Substitutions in a minibinder against a DUF523 domain-containing protein

The target is a DUF523 domain-containing protein from Bacillota.

Target sequence: MILVSACLLGDNCKYNGGNNYTKEIARLKRDIVLPVCPEELGGLLTPRLPAQFDRADGEALLDGRCKVWDAKGNDVTQNFLSGAAKALAMAQRRGVHTAILKERSPSCGVSSVYITERGTAPVVGMGVTAALLKKNGIKVLSDEKLHQWLPLIERDL

Starting minibinder sequence: QRLSASEYKRRLDDIARRMAAYPQVREDAEELREIVRAIPDDAGPEPLRRAFGILIHIARELQDAGLDPELVAEANALWAHFKRQN

The two are predicted to dock like this:
Amino acid sequence: MILVSACLLGDNCKYNGGNNYTKEIARLKRDIVLPVCPEELGGLLTPRLPAQFDRADGEALLDGRCKVWDAKGNDVTQNFLSGAAKALAMAQRRGVHTAILKERSPSCGVSSVYITERGTAPVVGMGVTAALLKKNGIKVLSDEKLHQWLPLIERDL
Amino acid sequence: QRLSASEYKRRLDDIARRMAAYPQVREDAEELREIVRAIPDDAGPEPLRRAFGILIHIARELQDAGLDPELVAEANALWAHFKRQN
Repeated sequence: MILVSACLLGDNCKYNGGNNYTKEIARLKRDIVLPVCPEELGGLLTPRLPAQFDRADGEALLDGRCKVWDAKGNDVTQNFLSGAAKALAMAQRRGVHTAILKERSPSCGVSSVYITERGTAPVVGMGVTAALLKKNGIKVLSDEKLHQWLPLIERDL
Repeated sequence: QRLSASEYKRRLDDIARRMAAYPQVREDAEELREIVRAIPDDAGPEPLRRAFGILIHIARELQDAGLDPELVAEANALWAHFKRQN
């Protein structure tokens, strides 16, 4: 069972109601895929205002050292934390050991995220769901590195 | 150079209008234009900061699509100016 950011499978759960459909990921068999949108799990609507960290990343968010704000200035930190916790609970119930996550998402970023100060320049860091899954022994894979991990995943299926 | 709220609104609207030329972001860009139009000409910085948050998210979509790096750079430059002033 592999947890996958739902937008990569064509689910219209991006903040703007779009998706991030990725053909190679969507071809994984449905019975081994657990689609998750942590932001919707945390009670955010689709569509919704875009959100970002004020500083640092998802590891800092888990530690209470930063916040996530939407574009109207609402503090959506608890929605992001709740979504991460629910995603982990689903992963643990289904015996998930690997997650394929959308890079640069404030929930799912694997190696980079955005912060308010840096505009369109990402910083090194993790989304809050990615960080929580990793802390709990789940291997997190970036959608942007699929060429590196996809052959290994297919070998082990 | 220091800019008034109305000058920021005009520059935000101009960038959003040009972003709307790209189908990938057209609906978001048109929504941003409506948000900017609703900001009072004498507003403090908070409504503008919110509009910049949306602008930068749209700029990230263009950047990820490899579209119009000069417009992306303009969005970043205007945001940097706003931060220095406010």

All structures and effects described here come from computation, not from experiment.

The first mutant has tryptophan in place of the binder's Arg50, threonine in place of Asn76 and glutamine in place of Trp79, and is predicted to destabilize the complex greatly. In the starting design, which serves as the baseline, Arg50 on helix 3 hydrogen-bonds to the backbone of target Lys72. On helix 4, Asn76 bonds to target Thr120 and Trp79 to the backbone of target Thr116. The mutant cannot be placed reliably on the target, so its contacts are unknown and no single substitution can be blamed.

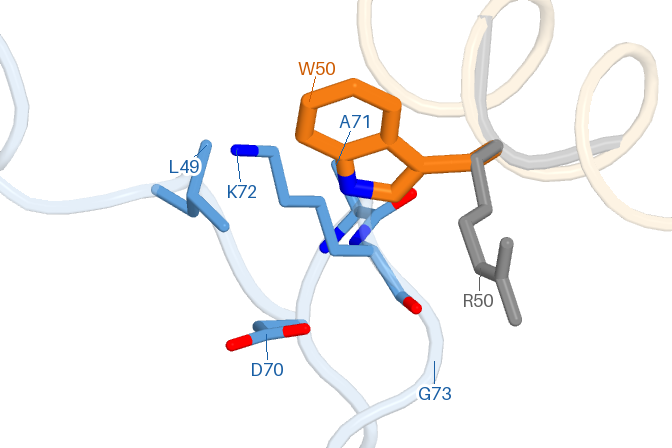
Tryptophan (orange) in place of Arg50 (gray), overlaid on the baseline pose near target Ala71, Lys72 and Gly73 (blue). Here and below, any dashes link polar atoms that lie close in one sampled model; the text counts only contacts that most of the models share.

With glutamine in place of Ile54, leucine in place of Ile56 and asparagine in place of His57, the modelled interaction gets weaker. All three lie on helix 3, where Ile54 rests against target Ala71, Ile56 against target Gly119, and His57 against target Pro50, Ala51 and Gln52. The mutant's position is uncertain, but trading an aliphatic side chain and a ring for polar amides may loosen this packing.

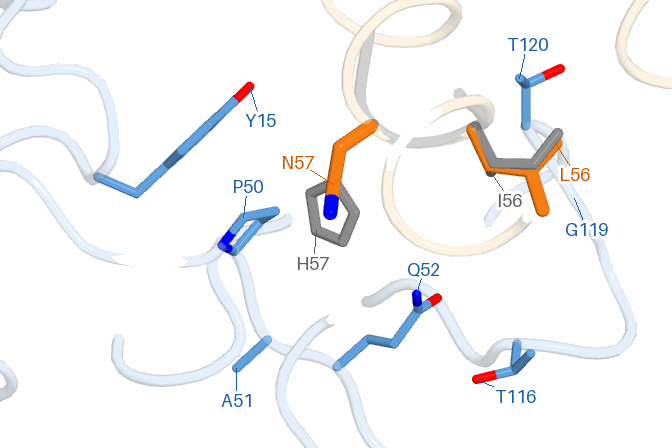
Asparagine in place of His57 and leucine in place of Ile56, with target Pro50, Ala51, Gln52 and Gly119.

Leucine in place of Arg60, aspartate in place of Glu61 and alanine in place of Asn76 are together predicted to destabilize the complex severely. From helix 3, Arg60 hydrogen-bonds to the target's Gln52 and Gly119 backbone and lies against its Tyr114 and Thr120, while Glu61 forms a salt bridge with target Lys14. No dependable arrangement emerges for the mutant. Leucine and alanine side chains cannot hydrogen-bond and aspartate has less reach than glutamate, so lost polar contacts are a plausible cause.

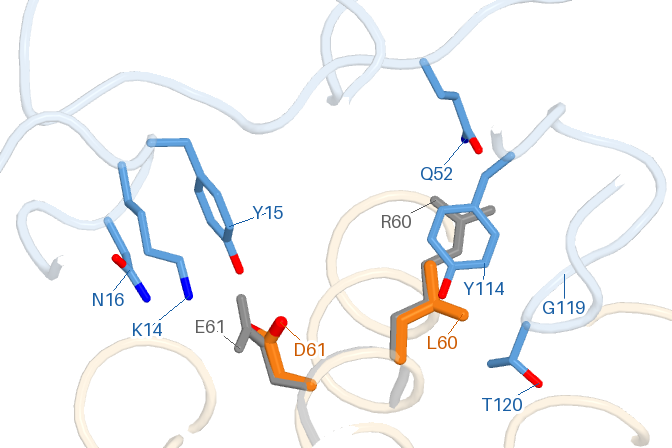
Leucine in place of Arg60 and aspartate in place of Glu61, overlaid on the baseline pose with target Lys14, Gln52, Tyr114 and Thr120.

Leucine in place of Lys83, on helix 4, is predicted to stabilize the complex. The lysine hydrogen-bonds to the backbone of Glu117 in a target loop, whereas the leucine nestles against that residue. A compact nonpolar side chain may gain more from covering this surface than a flexible lysine gains from a bond that competes with water. This mutant becomes the baseline.

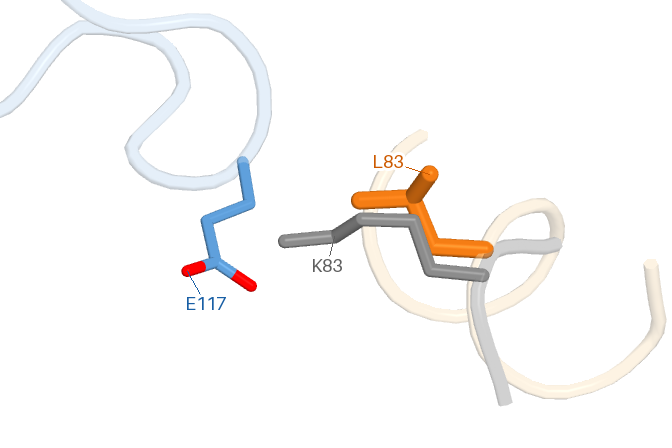
Leucine in place of Lys83, beside target Glu117.

Histidine in place of Arg50 makes the modelled interaction stronger. In the baseline, the arginine lies against target Ala71 and Lys72, and the histidine does the same, so the contacts do not explain the gain. Less positive charge beside the target's lysine is one possibility. His50 joins Leu83 in the baseline.

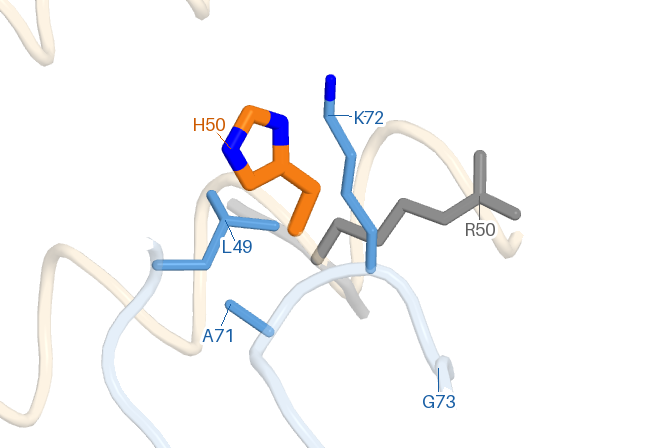
Histidine in place of Arg50, with target Ala71, Lys72 and Gly73.

A mutant with arginine in place of Asp28, arginine in place of Ile35 and tyrosine in place of Arg49 is predicted to stabilize the complex. On helix 2, position 28 gives up a hydrogen bond to target Asn16 and only grazes target Ala71 and Lys72. Arg35 reaches the Lys72 backbone with a hydrogen bond, where the isoleucine has no lasting contact. On helix 3, Arg49 merely brushes target Ala71, but Tyr49 hydrogen-bonds to target Arg55 and Glu117 and leans on the latter.

The binder also shifts. Its Glu31 gains a salt bridge with target Lys72, His50 moves from that lysine to target Trp69, Ile54 leaves target Pro50 for Lys72, and Ile56 parts from target Gly119. The new polar contacts probably help, though the credit cannot be divided among the substitutions. All three are carried into the baseline.

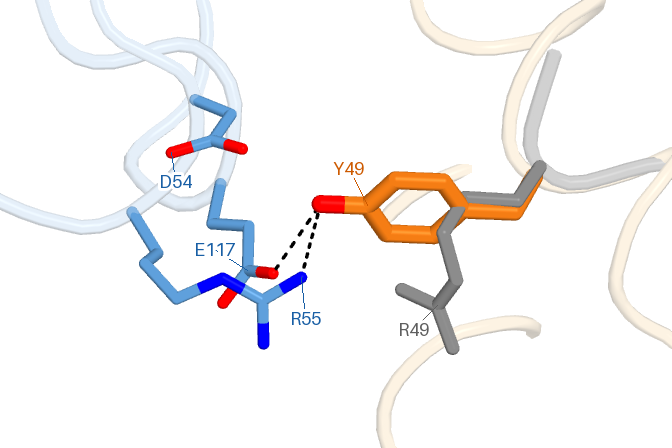
Tyrosine in place of Arg49, with the earlier binder overlaid on the new pose near target Asp54, Arg55 and Glu117.

With tyrosine in place of Trp79, the modelled interaction gets weaker. Both rings lie against target Thr116 and Glu117, but only tryptophan hydrogen-bonds to the Thr116 backbone. An aromatic ring alone appears insufficient here, perhaps because the tyrosine hydroxyl cannot sit where the indole NH does.

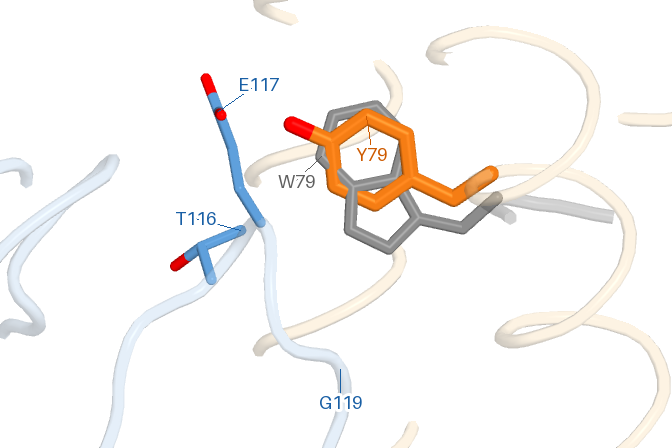
Tyrosine in place of Trp79, with target Thr116, Glu117 and Gly119.

Lysine in place of Gln63, on helix 3, is predicted to destabilize the complex greatly. The glutamine hydrogen-bonds to both the backbone and the side chain of target Thr120, while the lysine touches that residue without either bond. An amide can donate and accept hydrogen bonds at once, which probably suits this site better than an amine that only donates.

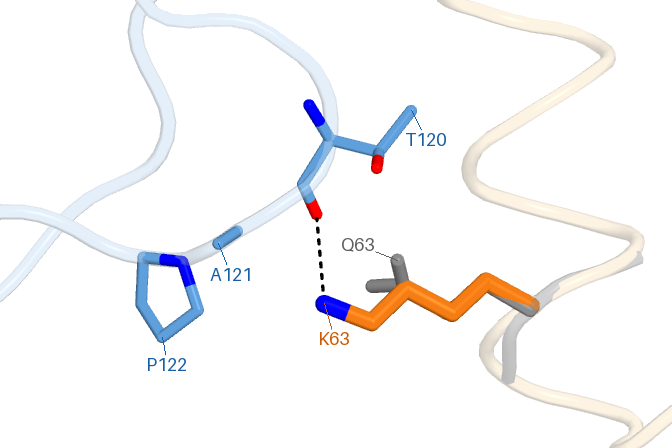
Lysine in place of Gln63, with target Thr120, Ala121 and Pro122.

Lysine in place of Arg28 leaves the modelled interaction much weaker. The arginine hardly meets the target, yet with lysine the binder shifts and position 28 settles against target Asn16. Contacts form with target Pro50 and Gly119, but the binder's Glu31 and Arg35 lose their bonds to target Lys72, and Tyr49 loses its bond to target Glu117. Arg28 may therefore matter indirectly, by favoring the orientation in which those bonds form, and positive charge alone does not seem to be enough.

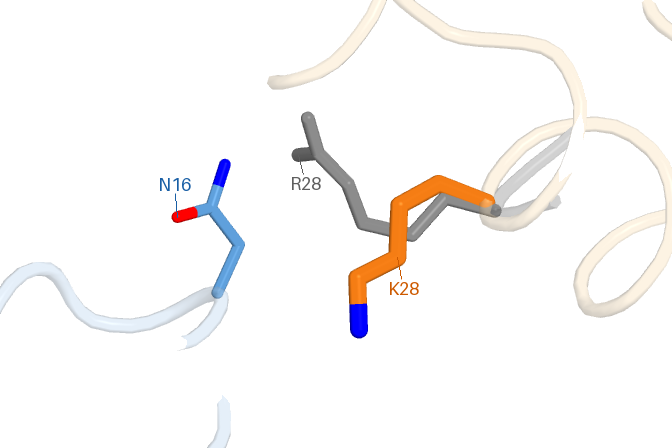
Lysine in place of Arg28, with the earlier binder overlaid on the new pose beside target Asn16.

Combining tryptophan in place of Glu31, phenylalanine in place of His57 and arginine in place of Trp79 is predicted to destabilize the complex severely. Trp31 lies against target Lys72 but cannot form the salt bridge. Phe57 keeps the histidine's packing and adds target Pro50, but lacks its hydrogen bond to the backbone of target Trp69. Arg79 bonds to the backbone of target Glu117 and lets go of Thr116. That loss echoes the tyrosine mutant at position 79, although this combination does not isolate it.

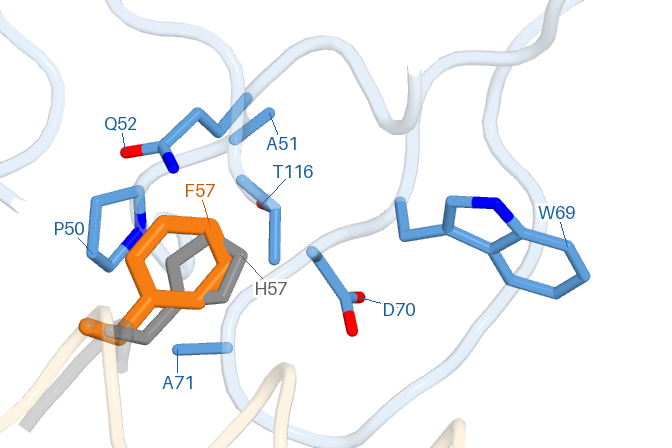
Phenylalanine in place of His57, with target Pro50, Ala51, Gln52, Trp69, Asp70 and Ala71.

With histidine in place of Asp64, on helix 3, the modelled interaction gets much weaker. The aspartate only skims target Tyr114, whereas the histidine rests against it and hydrogen-bonds to it, and the binder's Ile56 regains target Gly119. These contacts do not account for the result, a reminder that added contacts need not mean a better design.

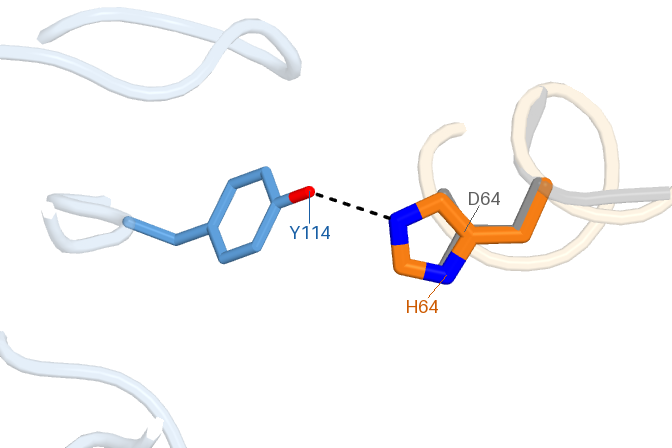
Histidine in place of Asp64, beside target Tyr114.

Aspartate in place of Glu31 leaves the predicted stability about the same. The shorter side chain scarcely reaches target Lys72 and the salt bridge disappears, which suggests that this bridge contributes little by itself. The baseline keeps Glu31.

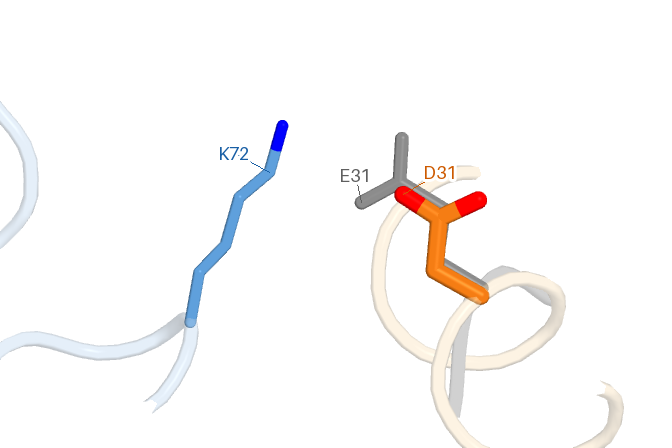
Aspartate in place of Glu31, beside target Lys72.

Phenylalanine in place of Tyr49, glutamine in place of Ile54 and valine in place of Arg60 make the modelled interaction far weaker. The mutant has no trustworthy placement, so only the old contacts offer clues. Phenylalanine lacks the hydroxyl for bonding to target Arg55 and Glu117, and glutamine puts a polar group where Ile54 meets target Lys72. Valine cannot reproduce the arginine's bond to target Gln52. Any of these could contribute.

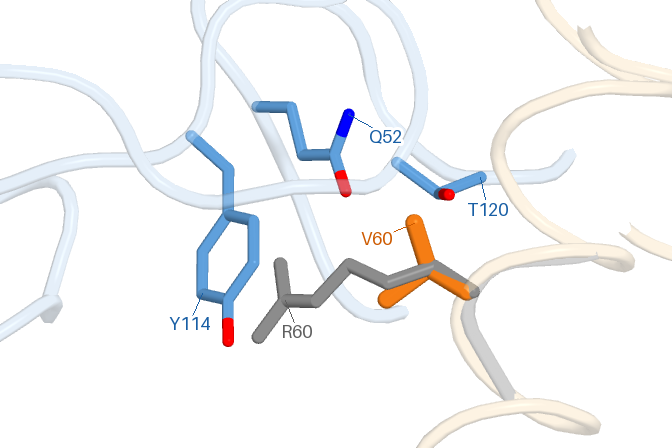
Valine in place of Arg60, overlaid on the baseline pose with target Gln52, Tyr114 and Thr120.

Leucine in place of His50 is predicted to destabilize the complex. The histidine sits against target Trp69, while the leucine finds no consistent partner, and a renewed contact between the binder's Ile56 and target Gly119 does not appear to compensate. A flat ring may match the tryptophan better than a branched aliphatic group.

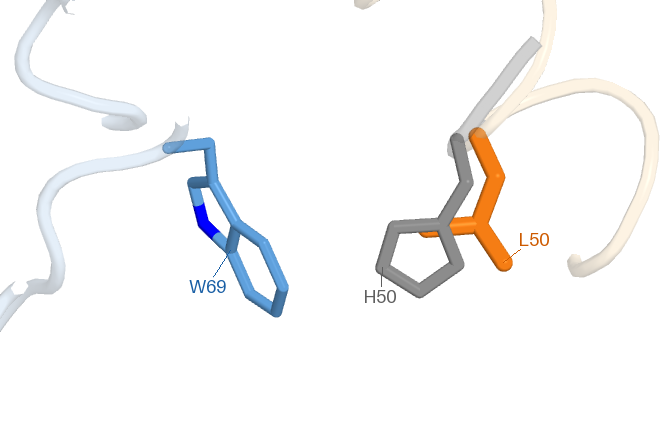
Leucine in place of His50, beside target Trp69.

With asparagine in place of Leu83, the modelled interaction gets much weaker. The asparagine makes only glancing contact with target Glu117, although the binder's Ile56 again picks up target Gly119. Since leucine also outperforms lysine here, nonpolar packing against Glu117 seems to be what this position supplies.

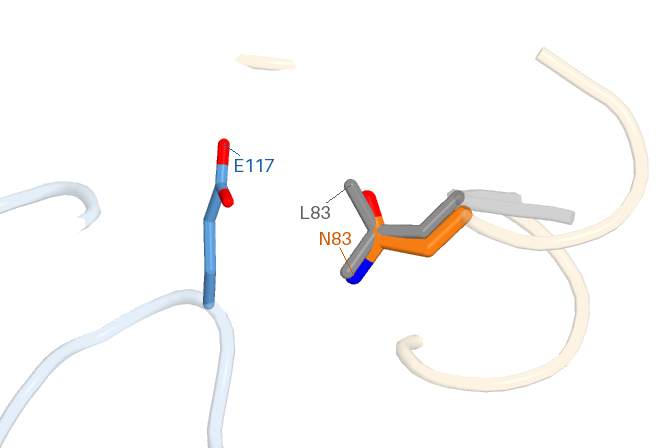
Asparagine in place of Leu83, beside target Glu117.

Phenylalanine in place of His57, this time alone, leaves the modelled interaction essentially unchanged. Either ring fits against target Ala51, Gln52, Asp70 and Ala71, and the added contact with Pro50 may offset the lost bond to the Trp69 backbone. The earlier triple mutant containing Phe57 therefore probably suffers from its substitutions at 31, 79 or both. His57 stays in the baseline.

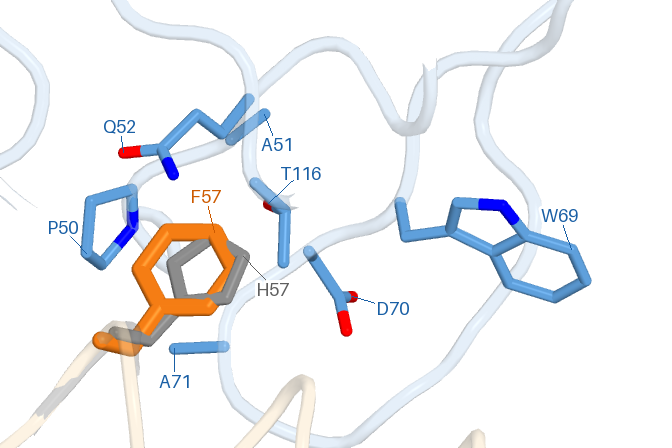
Phenylalanine in place of His57, among target Pro50, Ala51, Gln52, Trp69, Asp70 and Ala71.

Serine in place of Ile56 is predicted to destabilize the complex greatly. The isoleucine is tucked against target Thr116 and Thr120, and with serine the binder cannot be positioned with any certainty. A small polar side chain probably leaves a gap against this target loop.

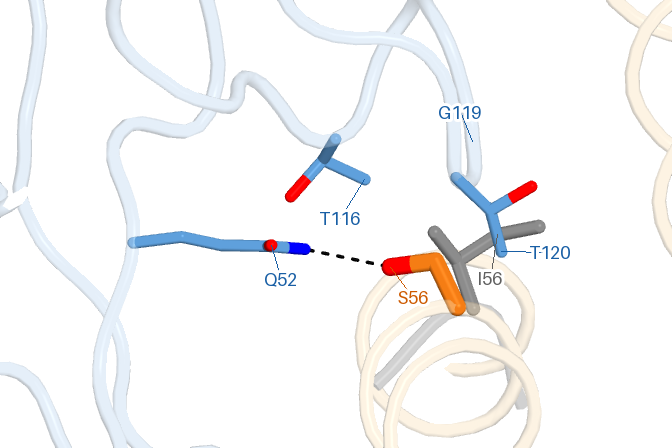
Serine in place of Ile56, with target Gln52, Thr116, Gly119 and Thr120.

Aspartate in place of Tyr49, methionine in place of Arg60 and serine in place of Asn76 give a far weaker modelled interaction. How this mutant sits on the target is unresolved. Aspartate could bring negative charge near target Glu117, methionine lacks the arginine's donors for target Gln52, and serine may be too short to match the asparagine's bonds to target Thr120. Their separate effects are unknown.

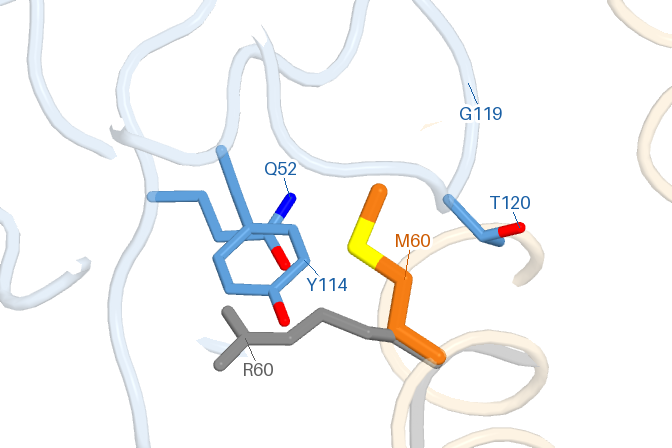
Methionine in place of Arg60, overlaid on the baseline pose with target Gln52, Tyr114, Gly119 and Thr120.

The best design overall carries Arg28, Arg35, Tyr49, His50 and Leu83. It is predicted to form a far more stable complex than the starting design, and its interface is modelled with confidence.

Final minibinder sequence: QRLSASEYKRRLDDIARRMAAYPQVRERAEELRERVRAIPDDAGPEPLYHAFGILIHIARELQDAGLDPELVAEANALWAHFLRQN

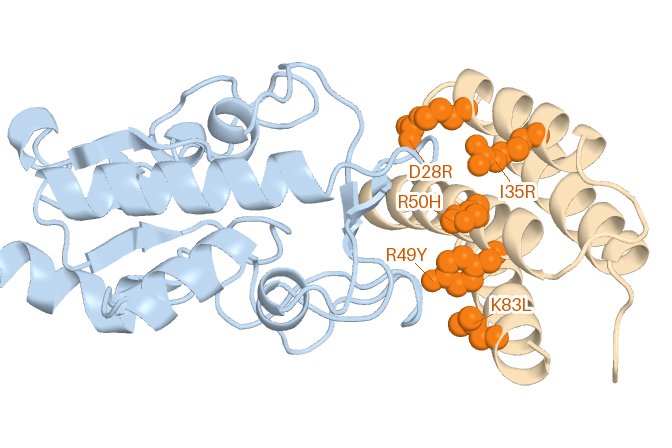
The whole final complex, with the target in pale blue, the binder in pale orange and the side chains that differ from the start as orange spheres.

The predictions favor a binder that grips the target loop from Tyr114 to Thr120 with both packing and hydrogen bonds. That means bulky aliphatic side chains at binder positions 56 and 83, glutamine at 63 for target Thr120, and tryptophan at 79 for the backbone of target Thr116. The binder's Arg60 and Asn76 also engage this loop and Ile54 meets target Lys72, though these three are changed only in combinations. Elsewhere the predictions favor histidine at 50, either histidine or phenylalanine at 57, and Arg28, Arg35 and Tyr49 as a set, which brings hydrogen bonds to target Lys72, Arg55 and Glu117. Position 31 accepts either acidic residue. The predictions argue against small polar side chains at 56 or 83, lysine at 28 or 63, leucine at 50, histidine at 64 and tyrosine at 79.